# Designing a nanobody against PilT

The target is the twitching motility protein PilT, from Bacteroidia: MIQVSFRFYEELNNYLPEELRQVWVESNIETKASIGEIIQSLGIPPDEIDLVLVNQQSKSLDYLLQDGDRVSIFPVFESFDLSEMNQLREKPLRNPSFILDVHLGRLCKYLRMLGWDTLYSNQYTPEQMIELSLQEKRILLSRSIQLTRHKQLTHAWWVRSSNPLEQLKDLVTRLDLSSQADPLTRCLNCNNKLISIDKTEVVGRLEDRTAKYYSEFFVCRKCDQIYWKGSHYENMVKFIEQHLQTVN

The starting nanobody, numbered sequentially like the target, is: QVQLVESGGGLVQTGGSLRLSCAASGRTFEIFMMGWFRQAPGKEREFVSSITRKGIISFYANSVKGRFTISRDNAKNTVYLQMNSLKAEDTAVYYCAAIIIVAYTKGGYDFKYYWGQGTQVTVSS

A model of the two together, with the target as the first chain:
């Protein structure tokens, strides 16, 4: 058994019982343990942590704690607010909807491709995005940490990665959304629900190769866009399957 | 829906020892972080010690470190507080607490505390 002192900073204290918050706490650790194992035993999500200092030196979560260590744990700049989950913890977040800033246009297409209600416009002001997030209970996603830290927001996510597929992976994993994906139900252009349509009604609008190899089609009645299960769809389904198996 | 019953309190002289026990019933004991709190007359309730669900790590207030040891036995649904080198300022009603996450809000957790009725510890000179 070893003695270690811990202090958790900023938003990480929201994952702790009140008595452990914002103070150095003295602790005994029964067996050899890594910082990551302690964080997991406290229920703190490890991807909410940016920096760990042990005796004022940066260490990874794999560091094995030693007697007399003083450990400071710091969060990422912003954490996801999921206050709508307050209603029932035994139910997963169902049918989330999103509003995205102008920098997230590719992520918007991926979210719509997978069936999620996603608002996006390069014409939205920050004030409009905040208002829509509050009024429609949409999770606000932004590359701007200042926007996601706005006091009025209850649901915001600071998107750290610049890679759209990494953005999607992080979001789907954190919100446990992979089982809720419903591809080919939303228009990529306008977010309207798609409807299934008989091939004979659209065949004159299809390229010969598409008409030859595909039989199932969907249309957006607002945009008049036609969709089918092509290579883009297959790649996205494969991406979700691979990351479900690797993220667990 | 957990009920907690403390025992082991009493009168002890300075430098003595006591072992408090808290038996839990009603819900699965393993889902709770367990803690001990105390309240002296005219003072606010204060944290003494806590222990995680599997007992991997325990925490202590600075005032009791090195003198008190918390432990739990999940097979017996019981948490213990071994109190050594007792001082007059340790005189208080000691409360057992079961602590569980009930909600996730604003990038954090809401916790619910279930409390026992308390047991008196009196340390005389």
């Amino acid at each position: 058994m070893i003695q270690v002192s811990f202090r958790f900073y900023e938003e990480l204290n929201n994952y702790l019982p009140e008595e452990l918050r914002q103070v150095w706490v003295e602790s005994n650790i029964e067996t050899k343990a890594s910082i990551g194992e302690i964080i997991q035993s406290l229920g703190i999500p490890p991807d909410e942590i940016d920096l760990v200092l042990v005796n004022q030196q940066s260490k990874s979560l794999d560091y094995l704690l030693q007697d007399g260590d003083r450990v400071s744990i710091f969060p990422v700049f912003e954490s996801f607010d999921l206050s709508e989950m307050n209603q029932l913890r035994e139910k997963p977040l169902r049918n989330p909807s999103f509003i995205l800033d102008v920098h997230l246009g590719r992520l918007c297409k991926y979210l719509r491709m997978l069936g999620w209600d996603t608002l996006y416009s390069n014409q939205y002001t920050p004030e409009q995005m905040i208002e829509l997030s509050l009024q429609e209970k949409r999770i606000l996603l932004s590359r701007s940490i200042q926007l996601t830290r706005h006091k009025q927001l209850t649901h915001a996510w600071w998107v750290r990665s610049s890679n759209p597929l990494e953005q999607l992976k992080d979001l789907v994993t954190r919100l446990d959304l992979s089982s809720q994906a419903d591809p080919l139900t939303r228009c990529l252009n306008c977010n309207n629900k798609l409807i299934s349509i008989d091939k004979t009604e659209v065949v004159g609008r299809l390229e010969d190769r598409t008409a030859k190899y595909y039989s199932e089609f969907f249309v957006c009645r607002k945009c008049d866009q036609i969709y089918w299960k092509g290579s883009h769809y297959e790649n996205m389904v494969k991406f979700i399957e691979q990351h479900l198996q690797t993220v667990n | 829906q957990v009920q907690l019953v403390e025992s082991g309190g009493g009168l002890v002289q300075t430098g003595g020892s006591l072992r408090l026990s808290c038996a839990a019933s009603g819900r699965t004991f393993e889902i709770f972080m367990m803690g001990w709190f105390r309240q002296a007359p005219g003072k606010e309730r204060e944290f003494v010690s806590s222990i995680t669900r599997k007992g991997i790590i325990s925490f202590y207030a600075n005032s009791v470190k090195g003198r008190f040891t918390i432990s739990r036995d999940n097979a017996k649904n019981t948490v213990y507080l071994q109190m050594n080198s007792l001082k007059a300022e340790d005189t208080a009603v000691y409360y057992c607490a079961a602590i569980i996450i009930v909600a996730y809000t604003k990038g954090g957790y809401d916790f619910k505390y279930y409390w026992g009725q308390g047991t008196q510890v009196t340390v005389s000179s």

Every structure here is modeled, and every statement about binding is a prediction from a computed score, not a measurement.

1. We begin with tryptophan in place of Ala103, a residue in the nanobody's CDR3 with no lasting target contact. Predicted affinity falls sharply, and no reliable pose emerges. The bulky ring may be hard to accommodate in this loop.

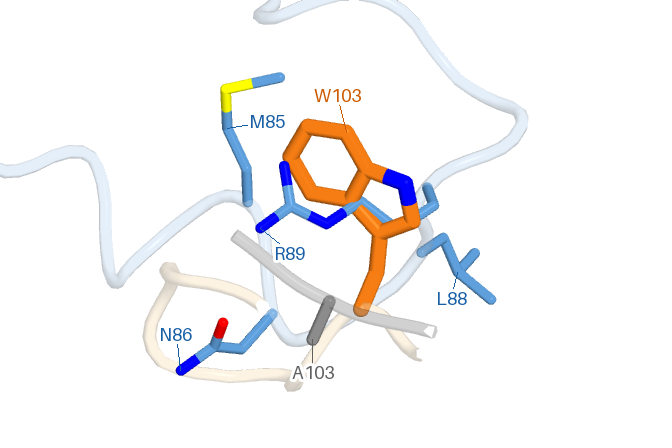
Tryptophan (orange) in place of Ala103 (gray), with target residues Met85, Asn86, Leu88 and Arg89 (blue). Here and below, any dashes link polar atoms that lie close in one sampled model; the text counts only contacts that most of the models share.

2. Next come arginine in place of Ala103 and proline in place of Lys106, both CDR3 positions without steady contacts. Predicted affinity is essentially unchanged, so we keep the starting design. The pose shifts, but Arg103 finds no regular partner and Pro106 only grazes the target's Tyr15.

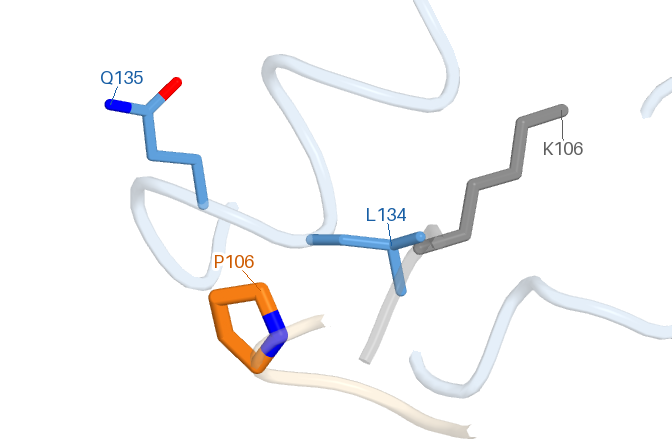
Proline in place of Lys106, with target residues Leu134 and Gln135.

3. In CDR2, consider serine in place of Phe59, whose ring rests against the target's Leu20, Val25, Ser27 and Leu42. The change is predicted to weaken binding greatly. The nanobody cannot be placed confidently, probably because a small polar side chain leaves this mostly hydrophobic patch uncovered.

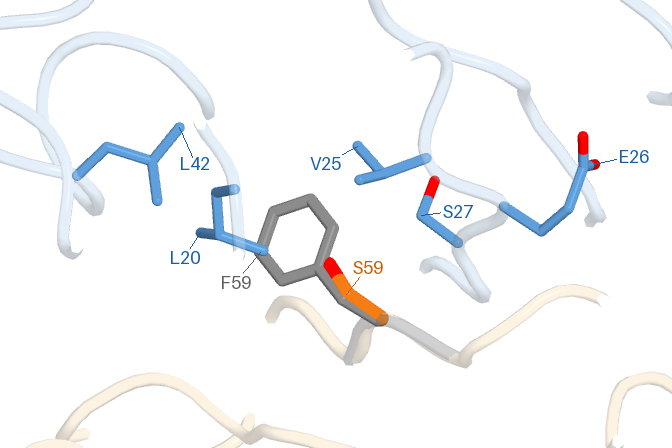
Serine in place of Phe59, with target residues Leu20, Val25, Ser27 and Leu42.

4. Now take histidine in place of the unengaged Lys106. The predicted effect is negative. Histidine also stays unengaged, but the pose moves: the nanobody's Ser58 gains a hydrogen bond to the backbone of target Asn28, while framework Phe47 loses target Leu20. The cost may therefore be indirect.

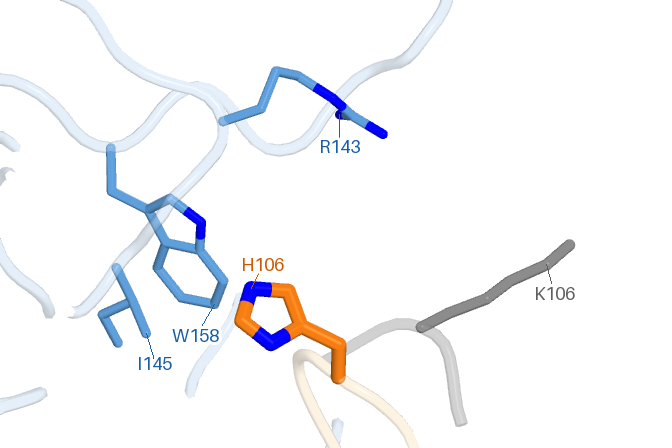
Histidine in place of Lys106, with target residues Arg143, Ile145 and Trp158.

5. This variant has tyrosine in place of Ile57 and alanine in place of Tyr113. In CDR2, Ile57 contacts the target's Phe6, Ser27, Ile29 and Ile38; in CDR3, Tyr113 hydrogen-bonds to target Glu19 and the Glu18 backbone. The variant is far inferior by the score and has no dependable pose. Crowding at 57, lost hydrogen bonds at 113, or both could be responsible.

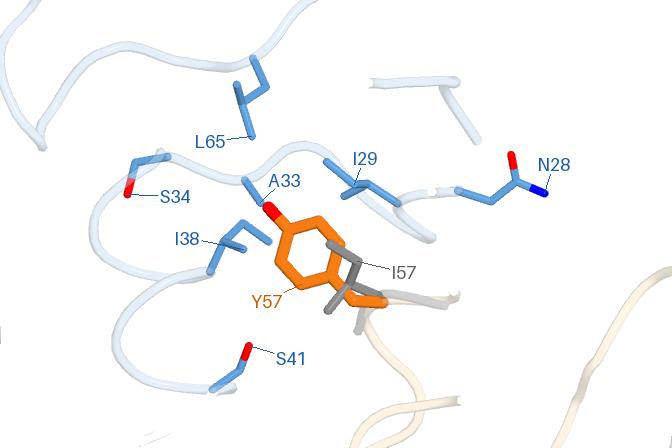
Tyrosine in place of Ile57, with target residues Asn28, Ile29 and Ile38.

6. Here we have lysine in place of CDR2's Ile56, whose backbone pairs with target Glu30, and asparagine in place of the noncontacting Lys106. Predicted affinity holds level, and neither change is kept. The pose shifts and Asn106 stays free, but the Glu30 bond survives, plausibly because it needs only backbone atoms.

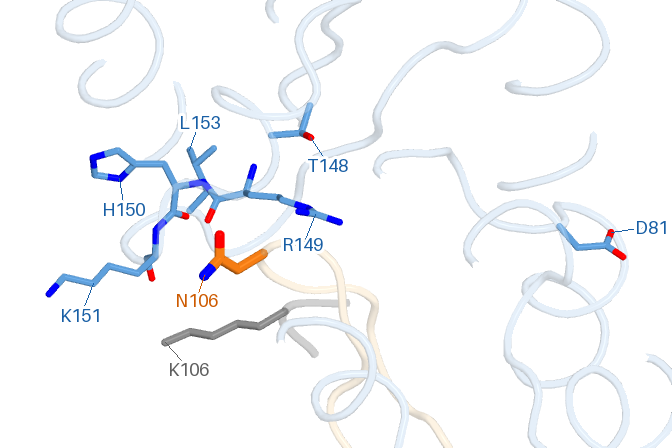
Asparagine in place of Lys106, with target residues Asp81, Arg149 and His150.

7. Within CDR3, glutamate goes in place of Tyr104 and isoleucine in place of Tyr109. Tyr104 has no steady partner, whereas Tyr109 lies against the target's Tyr15 and Gly43 and hydrogen-bonds to the backbone at Asn14 and Gly43. Predicted affinity falls. In a shifted pose, Ile109 keeps only Tyr15, which Glu104 brushes. The lost bonds are a likely cause, though the changes are not separated.

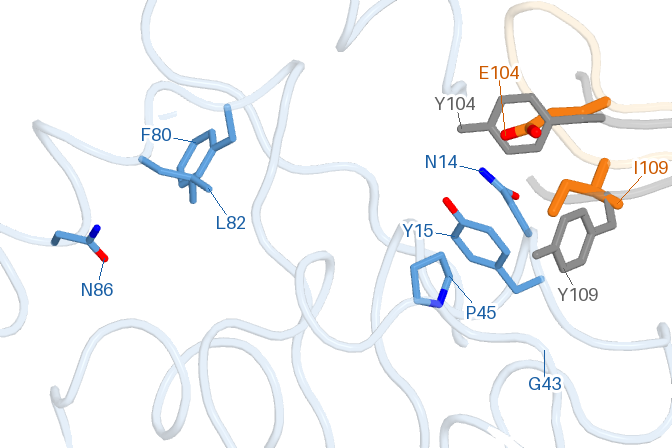
Isoleucine in place of Tyr109 and glutamate in place of Tyr104, with target residues Asn14, Tyr15 and Gly43.

8. Next is serine in place of Lys54, a CDR2 residue with no persistent contact. This is predicted to strengthen binding, and the variant becomes the running best. Serine makes no steady contact either, the pose shifts, and the nanobody's Phe47 leaves target Leu20. These contacts do not explain the gain.

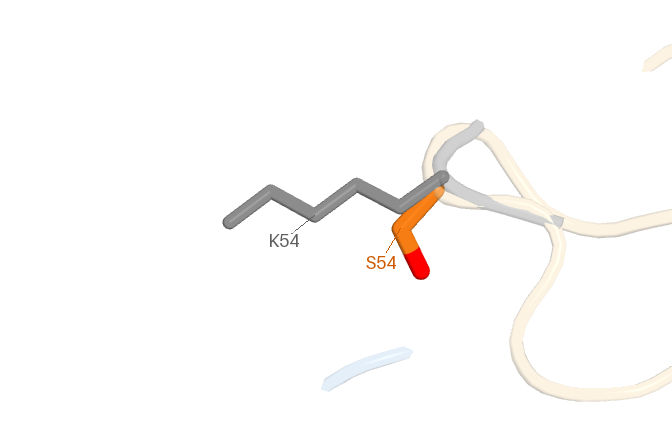
Serine in place of Lys54, with no target residue near enough to draw.

9. With Ser54 carried forward, we look at valine in place of Ile57, which touches the target's Phe6, Ser27, Ile29 and Ile38. The variant is inferior by the score. Valine keeps Ile29 and Ile38 but loses the others, while the nanobody's Tyr104 picks up target Arg149. In this setting, the shorter side chain may fill the site less well.

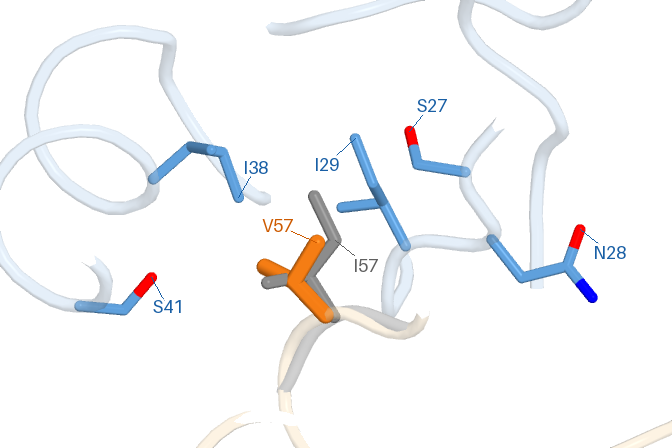
Valine in place of Ile57, with target residues Ser27, Ile29 and Ile38.

10. Also in CDR2, valine goes in place of Thr52, which skims the target's Ser41 and Leu42. Predicted affinity rises, and Val52 joins the running best. The pose adjusts, though these contacts remain faint. Exchanging a hydroxyl for a methyl may suit the nonpolar surface of Leu42.

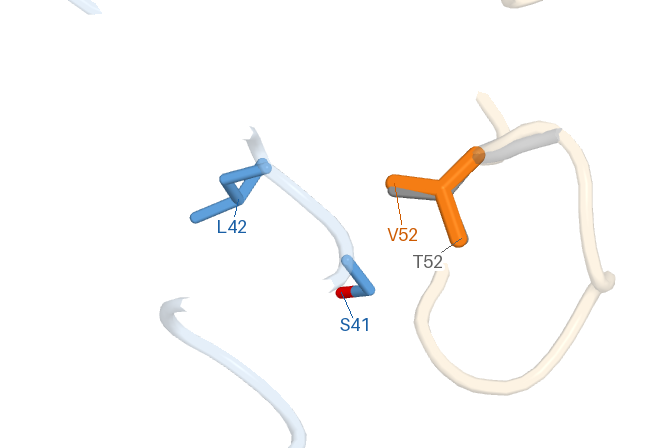
Valine in place of Thr52, with target residues Ser41 and Leu42.

11. Now glutamine in place of Met33 comes with phenylalanine in place of Tyr113. CDR1's Met33 lightly touches the target's Pro17 and Leu20, and Tyr113 leans on and hydrogen-bonds to target Glu19. The predicted effect is strongly negative, with no trustworthy pose. Added polarity beside a hydrophobic patch could contribute, as could removing the tyrosine hydroxyl.

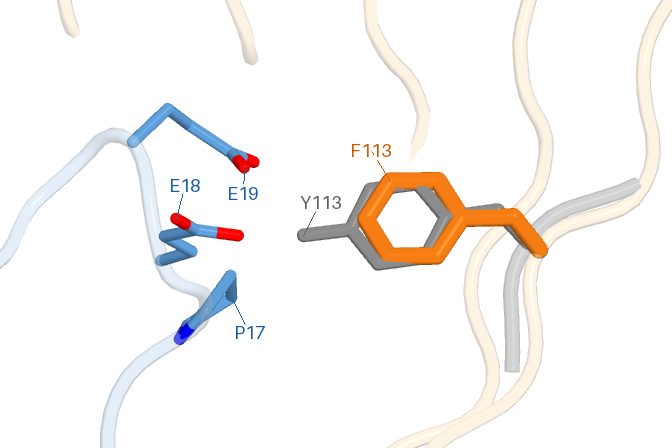
Phenylalanine in place of Tyr113, with target residues Pro17, Glu18 and Glu19.

12. This variant combines histidine in place of Phe32, an unengaged CDR1 residue, with valine in place of Ile57, still against the target's Phe6, Ser27, Ile29 and Ile38. It is superior by the score, and both changes are carried forward. His32 reaches target Leu42, while Val57 again keeps only Ile29 and Ile38. The nanobody's Met33, Val52 and Ile56 settle against target Pro17, Ser41 and Glu37, respectively. Since Val57 alone was unfavorable earlier, histidine may be what helps, but it is never tested alone and Val52 has arrived since.

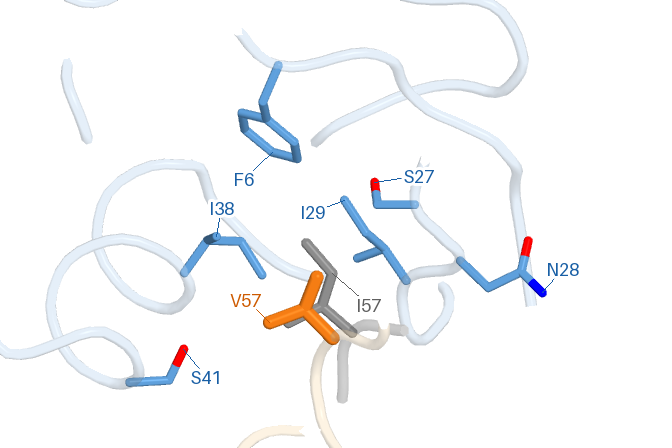
Valine in place of Ile57, with target residues Phe6, Ser27, Ile29 and Ile38.

13. Back in CDR3, consider leucine in place of Phe111, which spans the target's Tyr15, Leu16 and Pro17. The change is predicted to weaken binding. Leucine retains only Pro17, although the nanobody's Tyr113 gains a hydrogen bond to the backbone of target Glu18. This stretch seems to need the breadth of a ring.

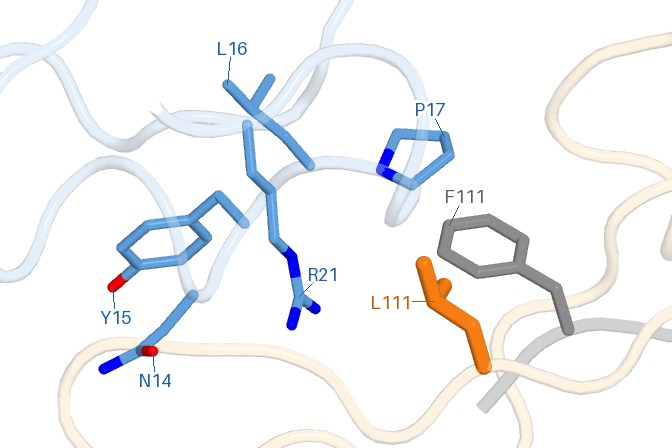
Leucine in place of Phe111, with target residues Tyr15, Leu16 and Pro17.

14. Next come phenylalanine in place of His32, which contacts target Leu42, and tyrosine in place of Phe111, over target Tyr15 to Pro17. Predicted affinity falls. Tyr111 preserves the packing and adds a hydrogen bond to the Tyr15 backbone, but Phe32 disengages, and the nanobody's Ile56 and Ile99 lose target Glu37 and Pro17, respectively. That fits a useful role for His32, without clearing the new hydroxyl of blame.

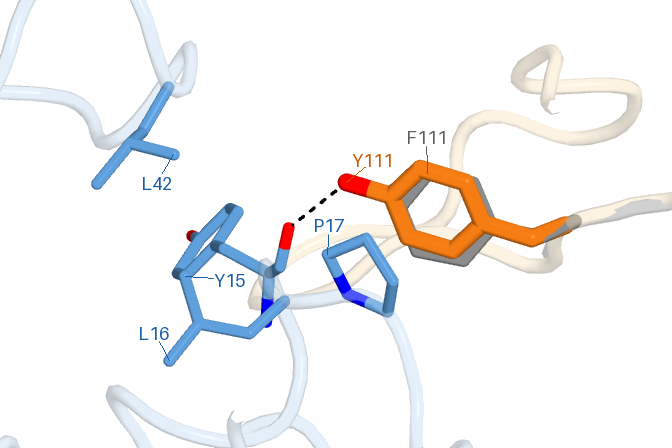
Tyrosine in place of Phe111, with target residues Tyr15, Leu16, Pro17 and Leu42.

15. What about tyrosine in place of Phe59, amid the target's Leu20, Val25, Ser27 and Leu42? The predicted effect is negative. The same neighbors remain, so the contacts offer no explanation; perhaps the hydroxyl is costly to bury in largely nonpolar surroundings.

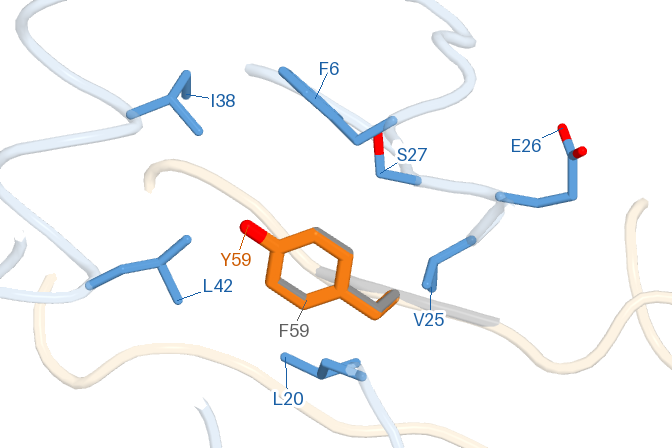
Tyrosine in place of Phe59, with target residues Leu20, Val25, Ser27 and Leu42.

16. Here proline goes in place of CDR2's Gly55, which grazes target Glu30, and asparagine in place of Phe59, on that same hydrophobic patch. Predicted affinity falls steeply. Pro55 meets the target's Glu37, Ile38 and Ser41, with a backbone hydrogen bond to Ser41. However, Asn59 keeps only target Val25, and the nanobody's Ile56 loses its bond to Glu30 and its contacts with Ala33 and Glu37. Both the missing ring and a reshaped loop may matter.

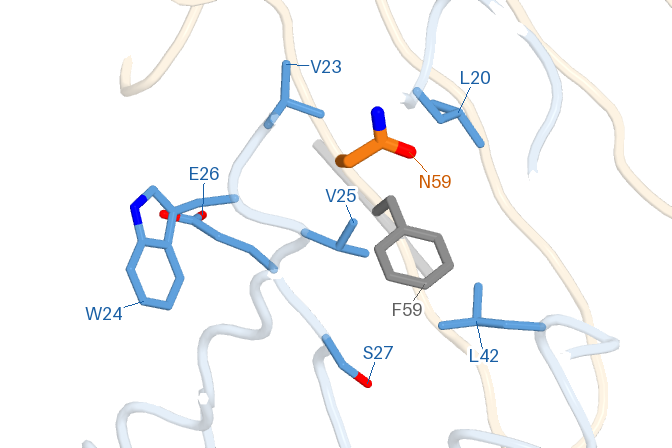
Asparagine in place of Phe59, with target residues Leu20, Val25, Ser27 and Leu42.

The best design overall is variant 12, carrying His32, Val52, Ser54 and Val57. Its modeled interface is confident, and its predicted affinity is far above that of the start.

Its sequence is: QVQLVESGGGLVQTGGSLRLSCAASGRTFEIHMMGWFRQAPGKEREFVSSIVRSGIVSFYANSVKGRFTISRDNAKNTVYLQMNSLKAEDTAVYYCAAIIIVAYTKGGYDFKYYWGQGTQVTVSS

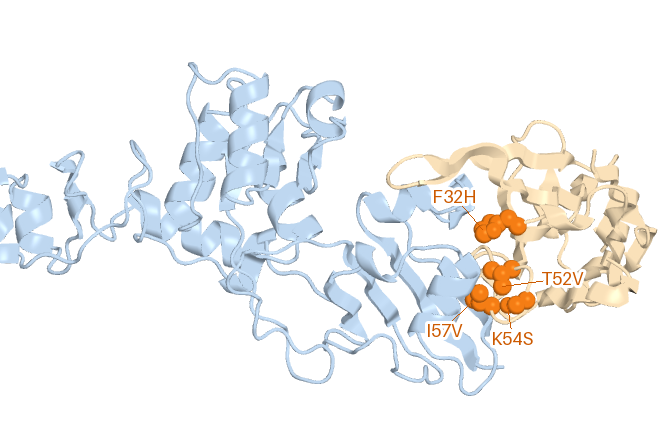
The whole final complex, with the target pale blue, the nanobody pale orange and the changed side chains as orange spheres.

So what does PilT want from a binder? The predictions favor a nanobody whose backbone at 56, 58 and 60 pairs with target Glu30, Asn28 and Glu26, beside a salt bridge from framework Lys65 to Glu26. They favor phenylalanine at 59 for the hydrophobic patch around target Leu20 and Leu42, and at 111 for target Tyr15 to Pro17. Hydrogen-bonding tyrosines at 109 and 113 look worth keeping, though that evidence comes from paired changes.

Around this core, the predictions prefer nonpolar valine at 52, serine at 54, and histidine at 32 together with valine at 57. They argue against polar groups at 59, leucine at 111, tryptophan at 103 and histidine at 106.